Substitutions in a minibinder against an acyl-CoA thioesterase

The target was an acyl-CoA thioesterase from an Acidimicrobiia bacterium.

Target sequence: MTNTAPPDPHRTEIKVRFYELDPYDHLNHTIYVAYFETARIEFLESVGFGLGRLNEMGFRIVVSQIEVDFMAPVIHGDRVVVETAVVENRRASSRWHQRMYRDGEMVAELRLRAAITDVAGKPARFPEELRIALES

Starting binder sequence: SNFFEPPEWGRSRLIARAIPATDPDTGEDYYFVSIERTSTVDGVETTRFLVFRLYFEDDLELGDVSLTDVFQDIASGLIDADALNPDSEVRIRR

The predicted pose of the binder on its target:
């Protein structure tokens, strides 16, 4: 299994918004992480396993490890595209690779390992239909 | 906290891990969380660490377990980053 993104990954467009309550915080790196998370949620919805469905099946997703490289600033009013791919799919965890672009320039890159639990937070194995969907 | 503020003109890397554990005294499940941030400015590397225990309320709600809210609480100061240590207990509702 390679760590490279597939040739045609899932794409999510996000317009960077300014938040009035604490404007300096929307420029910090937690905003990048939130956008990556939004893109993962949209990926799951696109393959039929949105968070609502996972909860109905009795499962929750846990991020056990995350690595993010921040390469360039993103400011209010920018539009970014997040590319999302699952690059490793094990029975109880998966590895995800995401890249964030502004006008074709990569501004951040993320790798993470996700696992699954039951709704009480105990470790679980991926159901087979979810494992298959993550490879699509 | 300035832990998540971008360097003015450099690159940075964030690495976070959440390792499941059980409190031997109370039986509560938690995650031991480590957050490492490395910034490179003019070829000079600086590395900062946060470590703590992350507990969830027993009545978990809809959604995945995400570190995003924890990062945002640290950035806003709701979680005091300067007070965190391996025995610190951060409790959140999911």
């Amino acid at each position: 299994m390679t760590n490279t993104a597939p040739p045609d990954p899932h794409r999510t467009e996000i317009k960077v918004r300014f938040y009035e309550l604490d404007p300096y915080d929307h420029l910090n790196h937690t905003i990048y992480v939130a956008y990556f998370e939004t893109a993962r949620i949209e990926f799951l919805e696109s393959v039929g396993f949105g968070l609502g469905r996972l909860n109905e099946m009795g499962f929750r997703i846990v991020v056990s490890q995350i690595e993010v490289d921040f390469m360039a600033p993103v400011i209010h009013g920018d539009r970014v595209v997040v590319e999302t791919a699952v690059v490793e799919n094990r029975r109880a965890s998966s590895r995800w690779h995401q890249r964030m672009y502004r006008d074709g320039e990569m501004v951040a890159e993320l790798r993470l390992r996700a696992a699954i639990t039951d709704v009480a937070g105990k470790p679980a194995r991926f159901p087979e239909e979810l494992r298959i969907a993550l490879e699509s | 906290s300035n832990f998540f503020e971008p360097p003015e003109w450099g690159r940075s890397r964030l690495i976070a891990r959440a390792i499941p554990a059980t409190d031997p005294d109370t039986g509560e499940d938690y995650y031991f969380v480590s957050i490492e941030r490395t910034s490179t400015v003019d070829g000079v590397e600086t590395t900062r660490f946060l470590v703590f225990r992350l507990y969830f309320e027993d009545d978990l709600e809809l959604g995945d377990v995400s570190l995003t809210d924890v990062f945002q609480d640290i950035a806003s100061g709701l979680i005091d980053a300067d007070a965190l240590n391996p025995d610190s207990e951060v409790r959140i509702r999911r």

All structures were predicted, and each effect reflects a computed assessment of the interface rather than a measurement.

Changing binder Trp9 to Pro, in a loop, was predicted to weaken binding, so the starting design remained the reference. Neither residue made steady contact with the target, although binder Pro7 replaced Pro6 against target His29. Proline restricts the backbone and may have shifted the loop unfavorably.

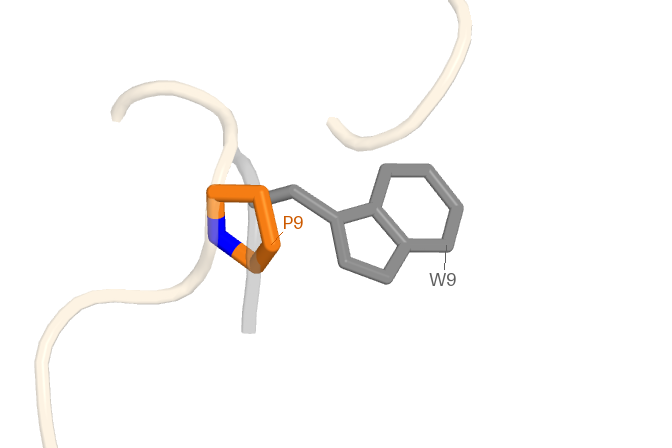
Binder Trp9 to Pro, with the old side chain gray and the new one orange; target residues, blue in close-ups, were too distant to draw. Only one of the repeated predictions is pictured each time, with dashes for its possible hydrogen bonds; only those that persist from model to model count as bonds in the text.

The Leu67 to Phe mutant, in the binder's first helix, scored above the reference. Leucine had only grazed target Ile66, whereas phenylalanine packed against both Val63 and Ile66, and binder Val65 gained a backbone hydrogen bond with target Val63. The larger ring probably reached a hydrophobic patch that leucine covered poorly. This mutant became the reference.

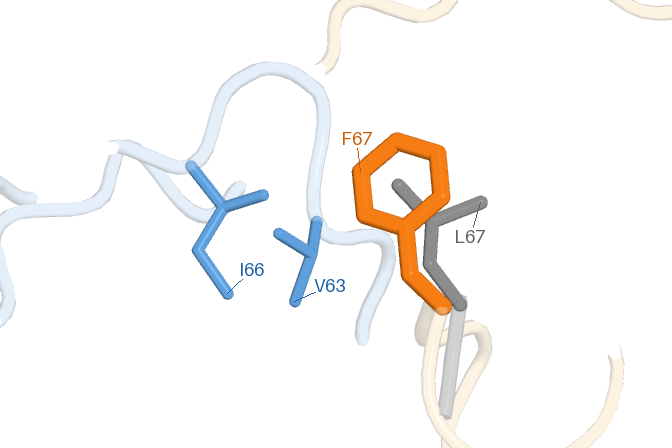
Binder Leu67 to Phe, with target Val63 and Ile66.

Arg37 to Phe, in the binder's second strand, was predicted to improve binding. Arginine had hydrogen-bonded to target His29; phenylalanine lay against both His29 and Phe70, suggesting that this aromatic patch preferred a ring to a flexible, charged side chain. The binder's N-terminal loop also rearranged, with Glu5 replacing Pro6 against target Asn28 and His29. The substitution joined Phe67 in the reference.

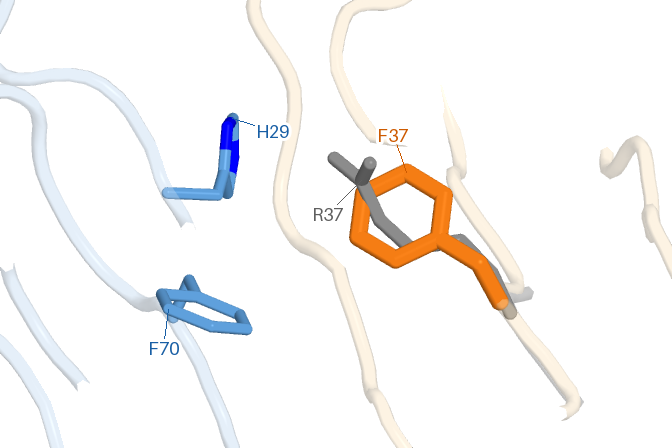
Binder Arg37 to Phe, with target His29 and Phe70.

Ile15 to Leu, in the binder's first strand, was predicted to be neutral and was not kept. These similarly sized side chains both rested against target Glu67. A salt bridge from binder Glu61 to target Arg60 disappeared without evident cost.

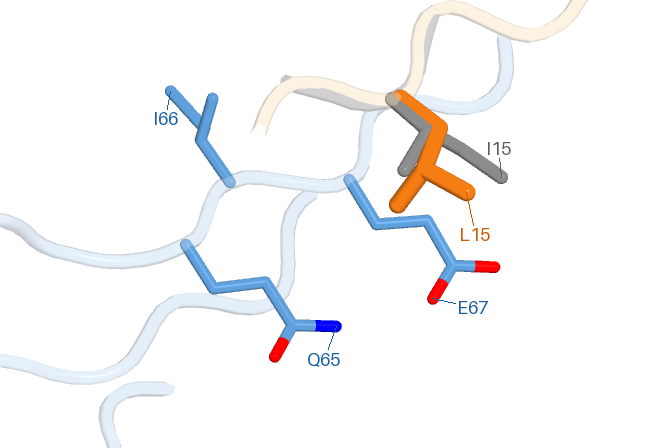
Binder Ile15 to Leu, with target Gln65, Ile66 and Glu67.

Ala75 to Asn, in the binder's first helix, scored about level with the reference, which was retained. Alanine had only brushed target Thr30, while asparagine packed against it and hydrogen-bonded to target Asn28. Binder Asp29 also gained a salt bridge with target Lys122, but binder Glu5 lost its hydrogen bond to the backbone of target His29. The new polar contacts may only have repaid that loss and the cost of displacing water.

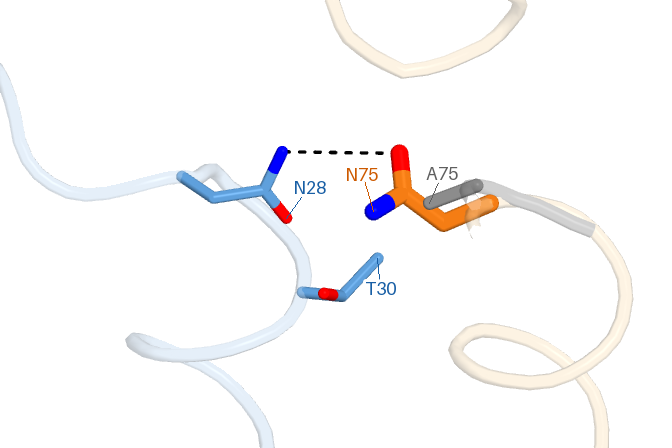
Binder Ala75 to Asn, with target Asn28 and Thr30.

Asp64 to Tyr, in a binder loop, left predicted binding about the same and was not adopted. Aspartate had rested against target Arg60. Tyrosine contacted target Glu37, Leu44, Leu51, Ile61 and Val63 and hydrogen-bonded to Arg40. Binder Gly63 and Val65 gained backbone hydrogen bonds with target Ile61, while binder Glu61 lost its salt bridge. The contacts did not explain why so much added packing brought no benefit.

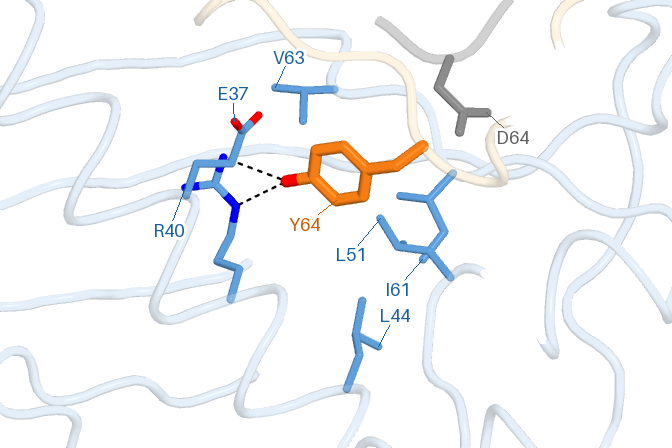
Binder Asp64 to Tyr, with the old binder overlaid on the new pose and target Glu37, Arg40, Leu44, Leu51, Ile61 and Val63.

Ala16 to Lys, in the binder's first strand, was predicted to be deleterious and was discarded. The backbone hydrogen bond with target Ile66 survived, and lysine added packing against Ile66 and a hydrogen bond to the backbone of target Val63. However, binder Phe67 lost its contact with target Ile66, and binder Glu61 its salt bridge. The long, charged side chain may have intruded on the patch that Phe67 occupied.

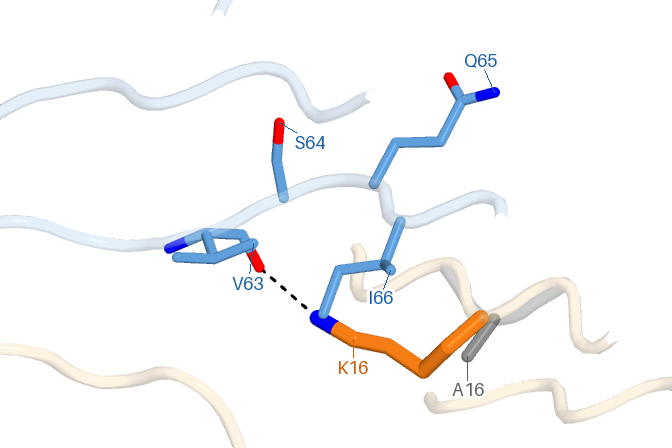
Binder Ala16 to Lys, with target Val63, Ser64, Gln65 and Ile66.

Glu61 to Pro, in a binder loop, had no clear effect on predicted binding, and the reference stood. The salt bridge with target Arg60 was removed, and proline made no lasting contact in its place. That charge pair therefore seemed to contribute little, as is common for salt bridges exposed to water.

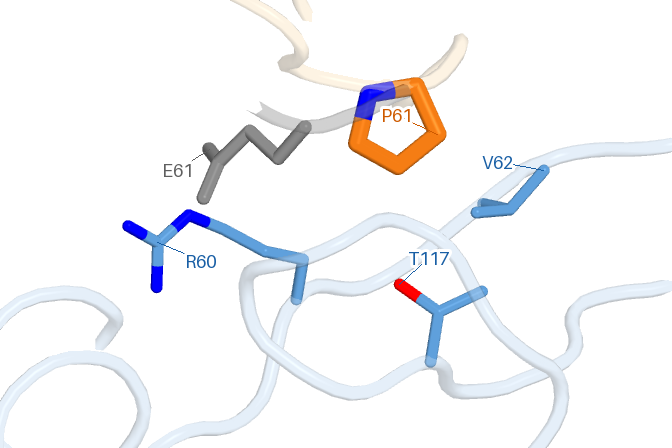
Binder Glu61 to Pro, with the old binder overlaid on the new pose and target Arg60, Val62 and Thr117.

The Ala16 to Leu mutant was a poorer predicted binder and was set aside. Leucine kept the backbone hydrogen bond with target Ile66 but added no packing. Binder Glu5 lost a hydrogen bond to target His29, and binder Glu61 lost its apparently dispensable salt bridge. Since uncharged leucine fared poorly as lysine had, size was a likelier cause than charge.

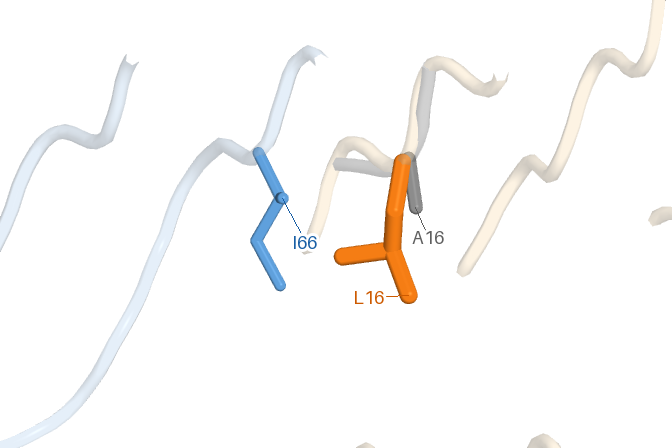
Binder Ala16 to Leu, with target Ile66.

Phe4 to Ala, in the binder's N-terminal loop, scored far below the reference and was rejected. Phenylalanine had packed against target Thr30 while its backbone hydrogen-bonded to target His29; alanine held neither contact. Neighboring binder Glu5 also lost its hold on target Asn28 and His29, and new packing of binder Arg13 against target Asp69 did not compensate. The ring probably anchored this stretch of loop, positioning its polar groups for hydrogen bonding.

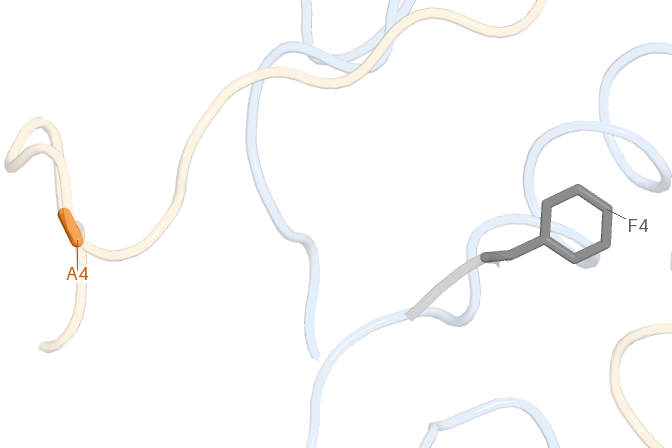
Binder Phe4 to Ala, with the old binder overlaid on the new pose and no target residue near enough to draw.

Trp9 to Tyr, in the same binder loop, was predicted to impair binding, so tryptophan stayed. Unlike in the starting design, Trp9 in this reference nestled among target His26, His29, Phe70, Met71, Ala72 and Pro73. Tyrosine made no stable contact, and binder Glu5 again let go of target Asn28 and His29. The broad indole ring seemed to seat the loop in a way that the smaller phenol could not.

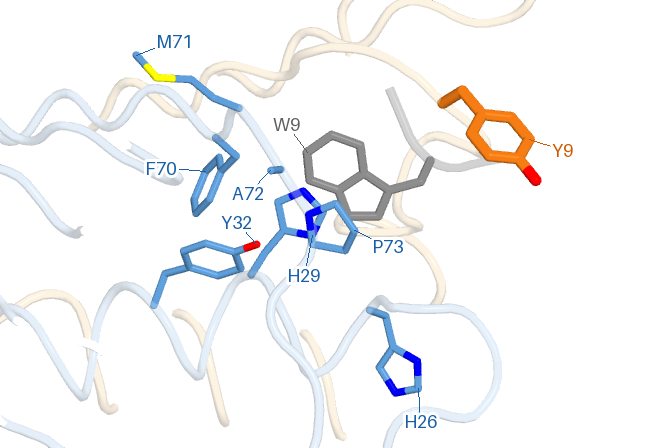
Binder Trp9 to Tyr, with target His26, His29, Tyr32, Phe70, Met71, Ala72 and Pro73.

Ile15 to Met, in the binder's first strand, gave a comparable predicted binder and was not carried forward. Methionine lay against target Glu67, as isoleucine and leucine had, suggesting that side-chain branching mattered little here. Elsewhere, target His29 traded its hydrogen bonds with binder Glu5 for packing with binder Pro6.

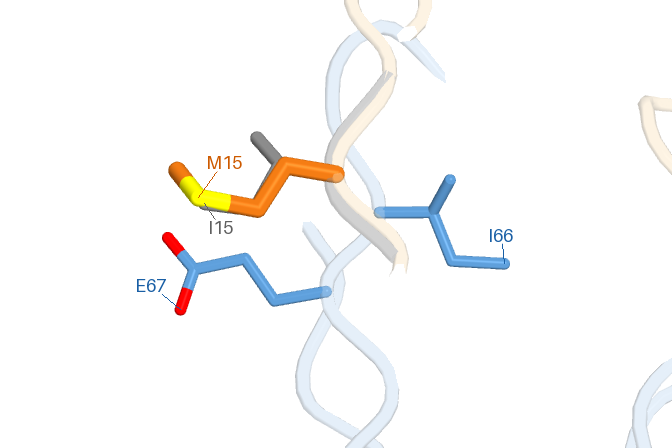
Binder Ile15 to Met, with target Ile66 and Glu67.

Thr68 to Ser, in the binder's first helix, was predicted to be neutral, leaving the reference unchanged. Threonine had packed against target Ala34 and hydrogen-bonded to Glu37, whereas serine only skimmed these residues and target Thr30 and Val33. Binder Asp69 also came near the like charge of target Glu37. Tolerance of both changes suggested that the threonine contacts were not essential.

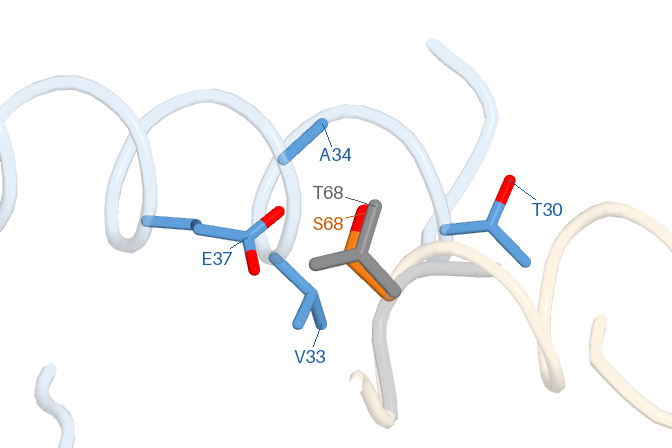
Binder Thr68 to Ser, with target Thr30, Val33, Ala34 and Glu37.

Changing binder Ala16 to Val was predicted to weaken binding, and alanine was retained. The backbone hydrogen bond with target Ile66 persisted and only the binder Glu61 salt bridge was lost, so the contacts did not account for the result. Valine normally suits strands, but even its modest extra bulk may have been too much here.

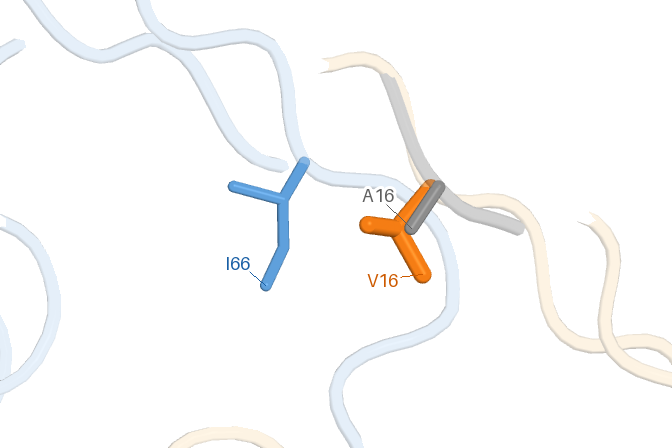
Binder Ala16 to Val, with target Ile66.

The Gln72 to Tyr mutant, in the binder's first helix, scored below the reference and was dropped. Glutamine had made glancing contact with target Thr30, Ile31 and Ala34, while tyrosine found no steady partner. Binder Glu61 also lost its salt bridge, but these small changes offered no clear explanation.

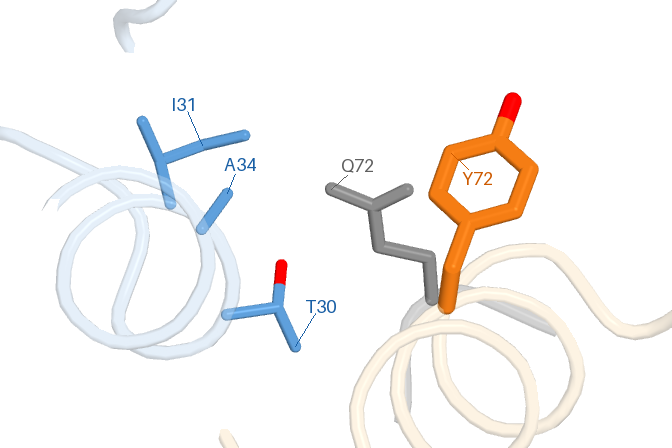
Binder Gln72 to Tyr, with target Thr30, Ile31 and Ala34.

Ala16 to Phe, in the binder's first strand, was predicted to impair binding and was not kept. Phenylalanine preserved the backbone hydrogen bond with target Ile66 and packed against that residue, but binder Phe67 lost its own contact there, as it had with lysine. Every larger residue tried at position 16 scored below alanine, consistent with limited room beside the paired strands.

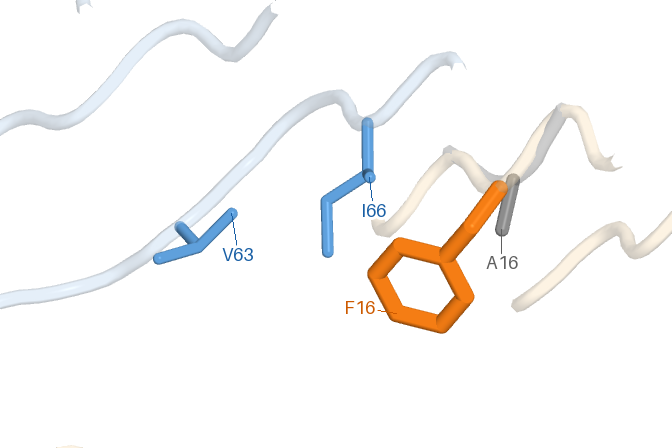
Binder Ala16 to Phe, with target Val63 and Ile66.

The best design overall carried Leu67 to Phe and Arg37 to Phe. It was a far better predicted binder than the starting design, and its interface was modelled with confidence.

Final binder sequence: SNFFEPPEWGRSRLIARAIPATDPDTGEDYYFVSIEFTSTVDGVETTRFLVFRLYFEDDLELGDVSFTDVFQDIASGLIDADALNPDSEVRIRR

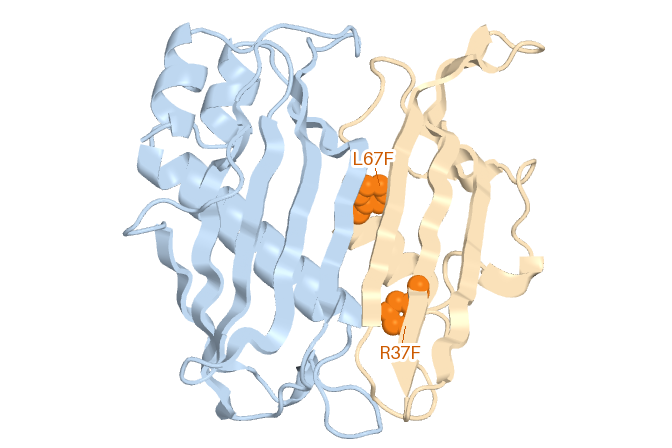
The final complex, with the target pale blue, the binder pale orange and the substituted side chains, Phe37 and Phe67, as orange spheres.

Overall, the predictions favored a binder that paired a strand with the target and flanked it with aromatic side chains. The backbones of binder Ser12, Leu14, Ala16 and Ala18 bonded to target Phe70, Val68, Ile66 and Ser64, respectively. Phenylalanine was preferred at binder position 67, against target Val63 and Ile66, and at position 37, against target His29 and Phe70. The binder's loop did best with Phe4 on target Thr30 and the large ring of Trp9 beside target His29 and Phe70.

The predictions disfavored enlarging binder Ala16, shrinking Phe4 or Trp9, and placing tyrosine at position 72. Binder positions 15, 61, 64, 68 and 75 tolerated the substitutions tried, but extra contacts at 64 and 75 did not improve predicted binding.